User: The site on ICEBs1 excisionase, from Bacillota, mixes hydrophobic side chains with charged ones and exposed backbone. How does an antibody Fv cover the oily parts while satisfying the polar groups it takes out of water?

Target sequence: MNAKTDDVFVRSAELQEMLGVKRTKAFLIIKQLNKELADKGYITIRGRVPRKYFYERLGIVGAKA

Starting Fv: VH: QVQLVQSGAEVKKPGSSVKVSCKASGGTLSLLQISWVRQAPGQGLEWMGWIFPVLDKINYAQKFQGRVIITADESSNTAYMELNSLKSEDTAVYYCAKMLNEIDSKTGKLITAGFDIWGQGTMVTVSS VL: DIVLTQTPLSLPVSLGDQASISCRSSQSLVDSYGNTYLHWYLQKPGQSPKLLIYKASNRLSGVPDRFSGSGSGTDFTLKISRVEAEDLGVYFCSQNLVNSSITFGAGTKLELK

Structure prediction before any mutation:
């Protein structure tokens, strides 16, 4: 059920493991990226950020995946 | 796409310091991992350090520890590299470069895969 | 520090030749998950280095398919199947097995005979 939704979004726990950061930093990164999306007129969900946007903004290979 | 534009050439005296800037466009510098790499005339490449501002992480090459300071200013979208106590051996072109990152499919963790975007370079000449 | 030894230091070619450039590492560049941290760059005269191949064999988007990378562990090869004039310059390998100690090979100059 949640696996498909989780594939679209990056949440704090995954971000902590992915970037080697603690919970507070992970939430701040998600908040920063969601503020960018909200400023562009997109609807955002607290505590998670679209995976494609996250990859794109941090310049990670595979942003389209 | 991200572009990195560096400050202009500098001529410095031994014992002084230089601060080279690297401005990002088409991206947010604080979200990027930025390395500084130098190349003495006719020589190879030498990594100096990197900064990853959003992660609050910095690493310096052992050779430059204590002489180099790498910083990032979010408001100007600019990274800086300051090299102190300059010697003639520090005459080189100084590059900033964005590190290419990838998600390791086996661990889900971020790994680095080289430098994919480079600034144009800044010539620093140290002479008396 | 991990030392990268490139051979040859100079490689004279004719246009259309195949070229092969070697990079040997003083220790394995493979981590415990199988990732290889060896990358190839081309620096044309008066220009910044340009990434061609990352993680030994992955061609960066926009790099022509005549470039290929191979190897594992300590021995790596960059091949150019048919050298063009735009391929001339100095080729560097680099490694970042540990991100606090990044090193480069001394370079291989690809030049016309």
């Amino acid at each position: 059920m949640n696996a498909k939704t989780d594939d679209v979004f990056v949440r704090s726990a995954e971000l902590q493991e992915m970037l080697g950061v603690k919970r507070t930093k992970a939430f701040l990164i998600i908040k920063q990226l969601n503020k960018e999306l909200a400023d562009k007129g997109y609807i955002t969900i607290r505590g998670r950020v679209p995976r494609k946007y996250f990859y794109e903004r941090l310049g990670i290979v595979g942003a389209k995946a | 796409q991200v572009q990195l534009v560096q400050s202009g050439a500098e001529v410095k005296k031994p014992g002084s310091s230089v601060k080279v800037s690297c401005k990002a466009s088409g991206g947010t510098l604080s979200l990027l991992q930025i390395s500084w790499v130098r190349q003495a005339p006719g020589q190879g490449l030498e990594w100096m350090g990197w900064i990853f501002p959003v992660l609050d992480k910095i690493n310096y090459a052992q050779k430059f520890q204590g002489r180099v300071i790498i910083t990032a200013d979010e408001s100007s979208n600019t990274a800086y590299m300051e090299l102190n106590s300059l010697k003639s051996e520090d005459t080189a072109v100084y590059y900033c470069a964005k590190m290419l990152n990838e998600i390791d499919s086996k661990t889900g963790k971020l790994i680095t895969a080289g430098f994919d975007i480079w600034g144009q370079g800044t010539m620093v000449t140290v002479s008396s | 520090d991990i030392v990268l030894t490139q051979t040859p230091l100079s490689l004279p070619v004719s246009l259309g030749d195949q070229a092969s450039i070697s990079c040997r590492s003083s220790q394995s560049l493979v981590d415990s998950y199988g990732n290889t941290y060896l990358h190839w760059y081309l620096q044309k005269p008066g220009q910044s280095p340009k990434l061609l191949i990352y993680k030994a064999s992955n061609r960066l988007s926009g790099v022509p398919d005549r470039f290929s990378g191979s190897g594992s562990g300590t021995d790596f090869t960059l091949k150019i199947s048919r050298v063009e004039a735009e391929d001339l310059g100095v080729y560097f390998c680099s490694q970042n097995l540990v991100n606090s100690s990044i090193t480069f090979g001394a370079g291989t100059k690809l030049e016309l005979k």

Reply: Every structure and outcome here is a computed prediction, not a laboratory measurement. Numbering runs sequentially along each chain, and I mark antibody residues as heavy or light.

Initially, heavy L55, I103 and L110 cover a hydrophobic patch formed by target M18, L19, V21, Y55 and I60. Heavy N101 and L110 make backbone-to-backbone hydrogen bonds with target V61 and M18, respectively. Heavy T28 and L31 meet target R57, and heavy D56 forms a salt bridge with target K25.

User: Is I to M at heavy position 103 an upgrade?

Reply: No, a predicted downgrade. In CDR-H3, heavy I103 nestles against target M18, Y55 and I60, whereas the methionine candidate has no reliable pose. Both side chains are hydrophobic, so shape or flexibility may be the difference.

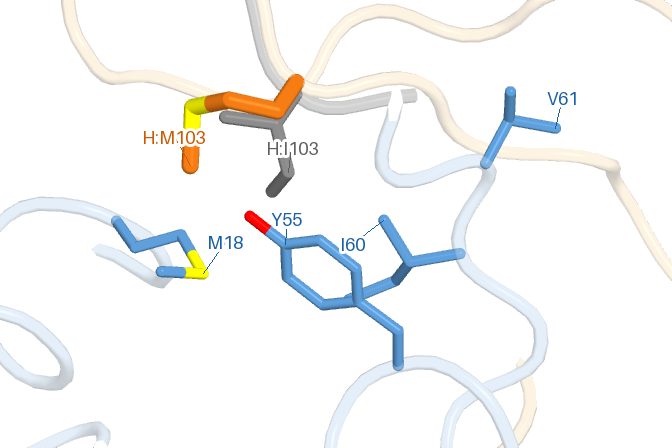
I (gray) to M (orange) at heavy position 103, with target M18, Y55, I60 and V61 in blue. Here and below, any dashes link polar atoms that lie close in one sampled model; the text goes by what most predictions agree on, which may be fewer bonds.

User: Is binding diminished with D to W at heavy position 56 and L to M at heavy position 110?

Reply: Yes, predicted binding is diminished. Heavy M110 keeps the leucine's contacts, but in CDR-H2 the salt bridge to target K25 gives way to a glancing touch from tryptophan. The lost charge pair is the likelier cause, though neither change is tested alone.

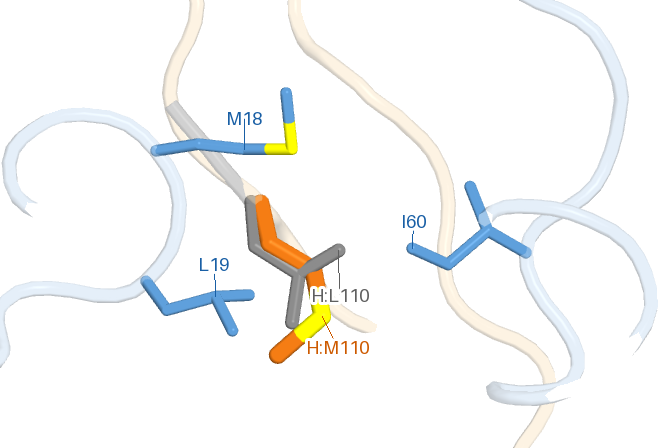
L to M at heavy position 110, with target M18, L19 and I60.

User: In the model, do L to D at heavy position 100 and Y to I at light position 54 tighten or loosen the complex?

Reply: They loosen the modelled complex greatly. In the parent sequence, heavy L100 rests on target V61, which light Y54 in the framework just grazes. The candidate cannot be placed with confidence. A charge beside valine may be costly, but the framework change could also contribute.

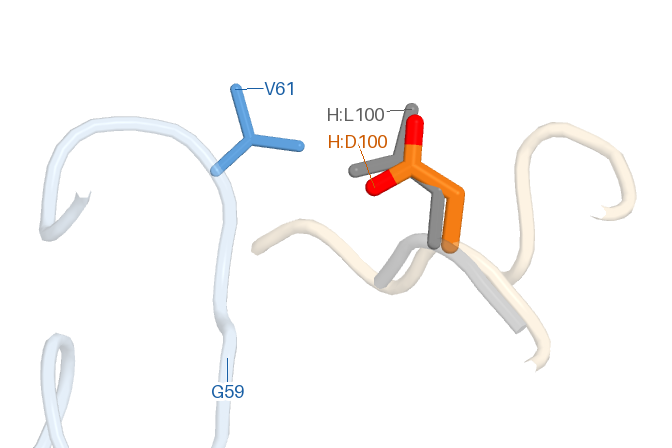
L to D at heavy position 100, with target G59 and V61.

User: With T to G at heavy position 28 and I to N at heavy position 103, is binding tightened or loosened?

Reply: Loosened, by the look of the prediction, and the pose is uncertain. Glycine lacks the hydroxyl of heavy T28, a CDR-H1 residue that hydrogen-bonds to target R57, and asparagine brings a polar amide to the hydrophobic patch. Either could hurt.

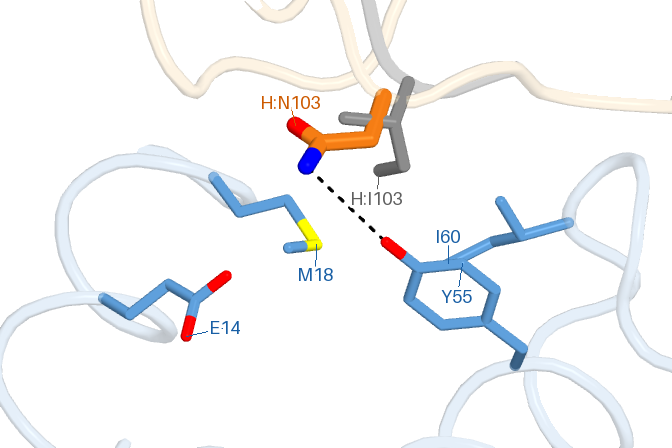
I to N at heavy position 103, with target E14, M18, Y55 and I60.

User: What is your verdict on I to R at heavy position 103 with Y to V at light position 54: help, hindrance or neither?

Reply: A large predicted hindrance, with no dependable pose. A long, charged arginine plausibly suits target M18, Y55 and I60 poorly, though its effect cannot be separated from losing the tyrosine near target V61.

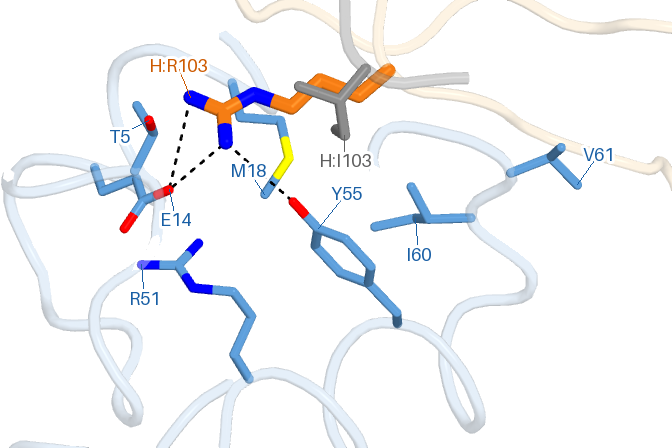
I to R at heavy position 103, with target residues including M18, Y55 and I60.

User: Is L to R at heavy position 110 an upgrade?

Reply: No, more of a sidegrade in the prediction, so the parent sequence stays. Arginine gives up contact with target I60 but keeps the packing on target L19 and the backbone bond to target M18. Its hydrocarbon stem may partly stand in for leucine.

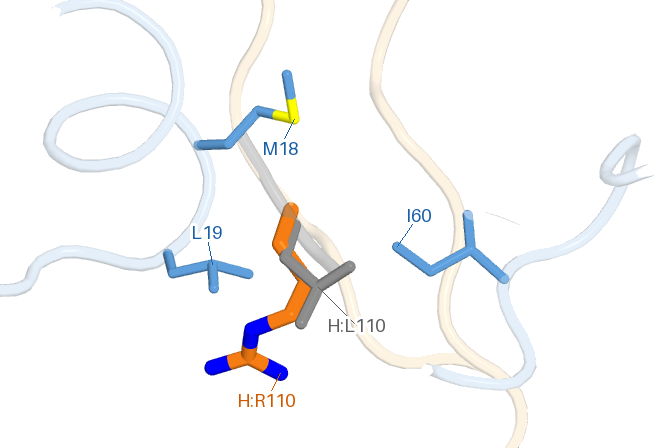
L to R at heavy position 110, with target M18, L19 and I60.

User: Is binding diminished with G to N at heavy position 27?

Reply: No, predicted binding is about the same. Glycine only brushes target R57, while asparagine hydrogen-bonds to both its backbone and side chain. Heavy K57 also gains a bond to the backbone of target G20. The new bonds may merely repay the cost of displacing water, and the change is not kept.

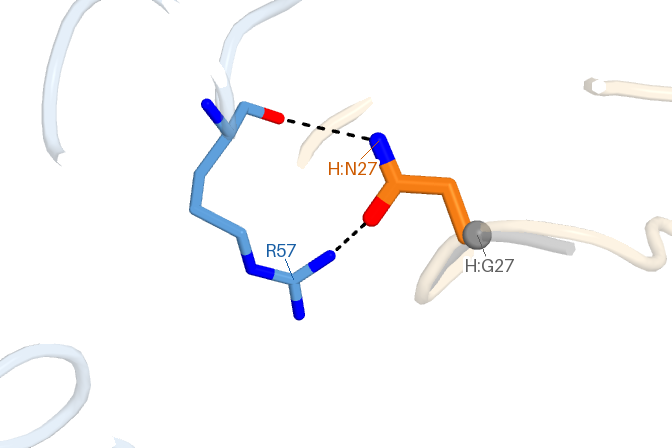
G to N at heavy position 27, with target R57.

User: Do T to W at heavy position 28 and L to Y at heavy position 55 tighten or loosen the modelled complex?

Reply: They loosen it greatly, and the model settles on no trustworthy pose. In the parent sequence, heavy T28 bonds to target R57 and heavy L55 lies against target L19 and V21. Either aromatic replacement may be too bulky.

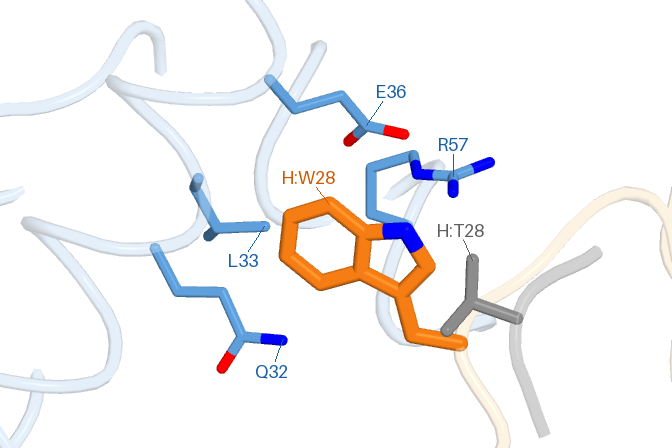
T to W at heavy position 28, with target Q32, L33, E36 and R57.

User: With L to Q at heavy position 100, is binding tightened or loosened?

Reply: Tightened, going by the prediction, and this candidate becomes the parent sequence. Glutamine lies against target V61 as leucine does, and heavy K57 gains a hydrogen bond to the backbone of target G20. Glutamine may suit a partly exposed spot, with methylenes for packing and a neutral polar tip. The same extra bond brings no benefit in the heavy N27 candidate, so the contacts do not fully explain the gain.

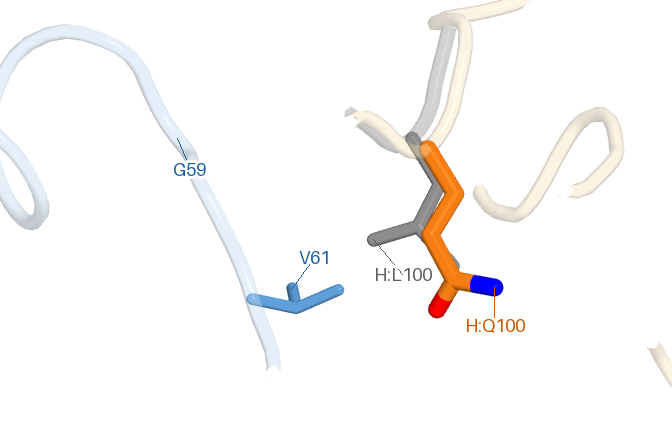
L to Q at heavy position 100, with target G59 and V61.

User: Are T to S at heavy position 28 and Q to N at heavy position 100 a help, a hindrance or neither?

Reply: A large hindrance, as computed. The parent's residues touch target R57 and V61, respectively, but the candidate has no convincing pose. Each change removes just one carbon and keeps the polar group, suggesting that reach or shape matters at one or both positions.

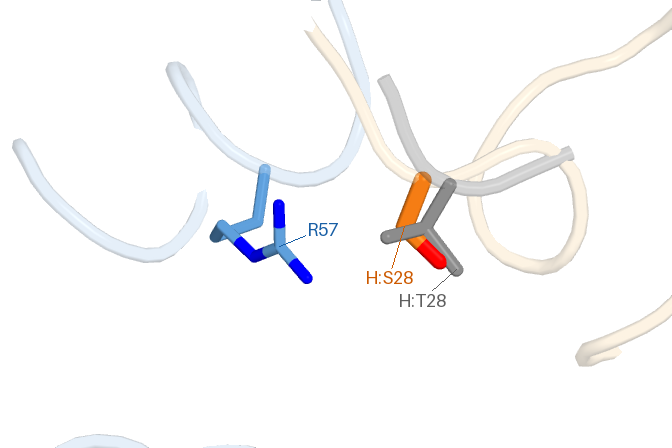
T to S at heavy position 28, with target R57.

User: Is L to Q at heavy position 31 an upgrade?

Reply: No, a steep predicted downgrade. Heavy L31 in CDR-H1 leans on target R57, and with glutamine the pose becomes unreliable. This single change suggests that the spot needs nonpolar packing, perhaps along the arginine's stem, despite the nearby charge.

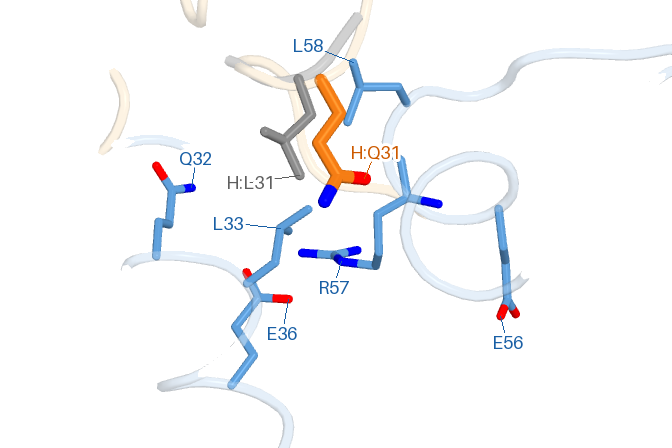
L to Q at heavy position 31, overlaid on the parent's pose, with target residues including L33, R57 and L58.

User: Is binding diminished with L to N at heavy position 32?

Reply: Yes, diminished in the model. Leucine skims target R57, L58 and G59, while asparagine skims only L58. Heavy N101 gains a bond to the backbone of target L58 but loses its pairing with target V61, and heavy K57 loses bonds to the backbone of target L19 and G20. The leucine may therefore help position neighbouring loops.

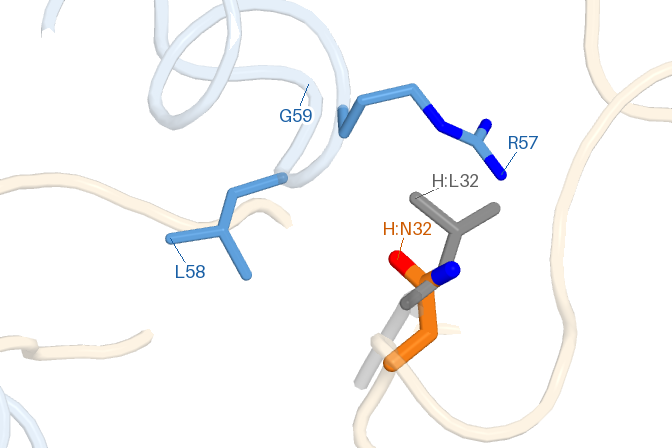
L to N at heavy position 32, with target R57, L58 and G59.

User: Does L to N at heavy position 32, joined by S to K at heavy position 105, tighten or loosen the complex?

Reply: The pair loosens the modelled complex. Heavy N32 again grazes only target L58, and lysine just reaches target A65, where serine has no steady contact. The pose shifts: heavy N101 bonds to the backbone of target L58, heavy L55 leaves target V21, and heavy K57 loses both backbone bonds. Lysine evidently offers no rescue.

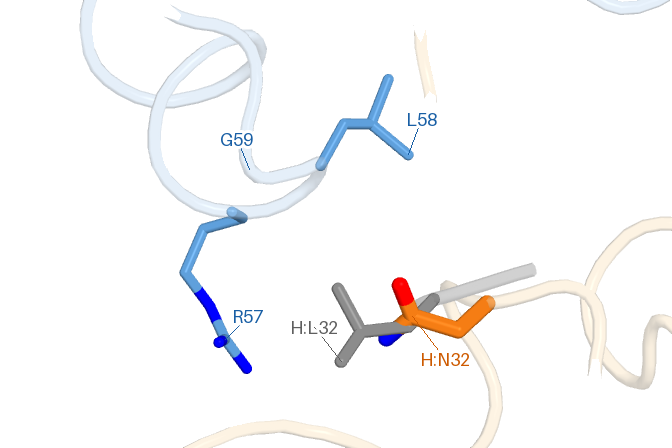
L to N at heavy position 32 in the paired candidate, with target R57, L58 and G59.

User: With I to V at heavy position 103 and T to S at heavy position 107, is binding tightened or loosened?

Reply: Tightened, by the look of the model, and both changes join the parent sequence. Valine keeps contact with target M18 and Y55 but not I60, while neither residue at heavy position 107 steadily touches the target. A smaller branched side chain may seat CDR-H3 better, but the contacts do not explain the gain, and neither change earns credit alone.

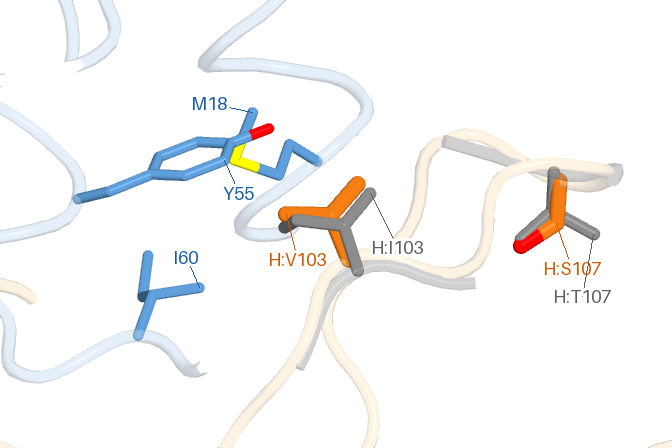
I to V at heavy position 103 and T to S at heavy position 107, with target M18, Y55 and I60.

User: What is your verdict on L to K at heavy position 55 with L to D at heavy position 110?

Reply: A large predicted hindrance, leaving no credible pose. The two leucines cover target L19, V21 and I60, where burying charges is probably costly. Arginine is tolerated at heavy position 110, so the trouble may be aspartate's short, acidic side chain, the lysine, or both.

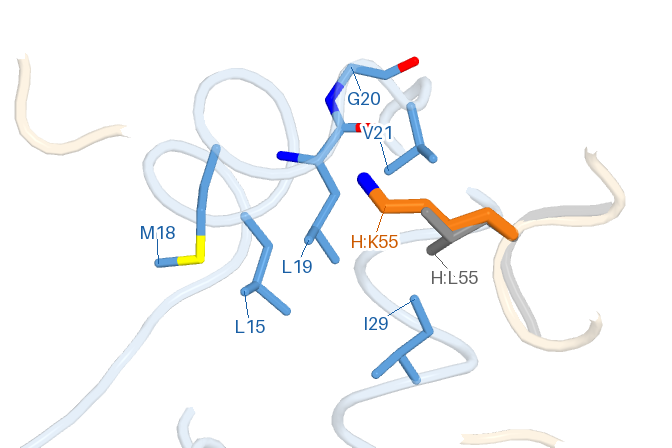
L to K at heavy position 55, overlaid on the parent's pose, with target residues including L19, V21 and I29.

User: Which design is best overall, and what does this target want?

Reply: The best carries three heavy changes: L to Q at position 100, I to V at position 103 and T to S at position 107. It is predicted to bind far better than the start, with a confidently modelled interface.

Final Fv: VH: QVQLVQSGAEVKKPGSSVKVSCKASGGTLSLLQISWVRQAPGQGLEWMGWIFPVLDKINYAQKFQGRVIITADESSNTAYMELNSLKSEDTAVYYCAKMQNEVDSKSGKLITAGFDIWGQGTMVTVSS VL: DIVLTQTPLSLPVSLGDQASISCRSSQSLVDSYGNTYLHWYLQKPGQSPKLLIYKASNRLSGVPDRFSGSGSGTDFTLKISRVEAEDLGVYFCSQNLVNSSITFGAGTKLELK

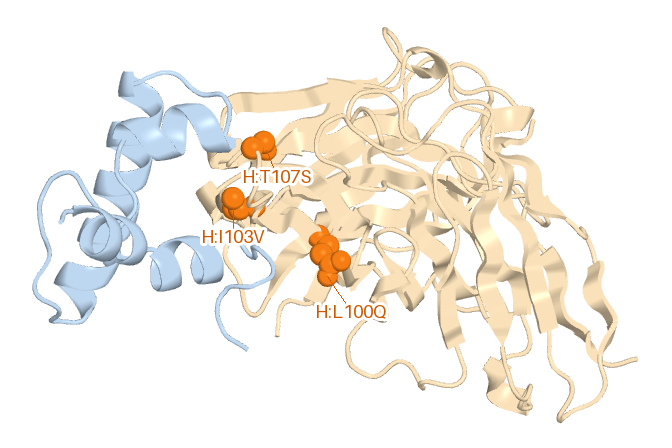
The final complex, with the target pale blue, the Fv pale orange and side chains that differ from the start as orange spheres.

The predictions favor aliphatic side chains on the hydrophobic patch: leucine at heavy position 55, a compact branched residue at heavy position 103, and leucine or another residue with a hydrocarbon stem at heavy position 110. Near target R57, they favor leucines at heavy positions 31 and 32, with heavy T28 retained for its hydrogen bond. Beside target V61, glutamine fares best at heavy position 100.

Around this packing, the favored design keeps the salt bridge from heavy D56 to target K25 and hydrogen bonds from heavy K57, K98, N101 and L110 to the target's backbone. The predictions disfavor polar amides in place of the CDR-H1 leucines and methionine at heavy position 103. Less certainly, since the evidence comes from paired changes, they also disfavor polar or charged residues at heavy position 103, short polar ones at heavy positions 100 and 110, bulk or charge at heavy position 55, and replacing heavy T28, heavy D56 or light Y54.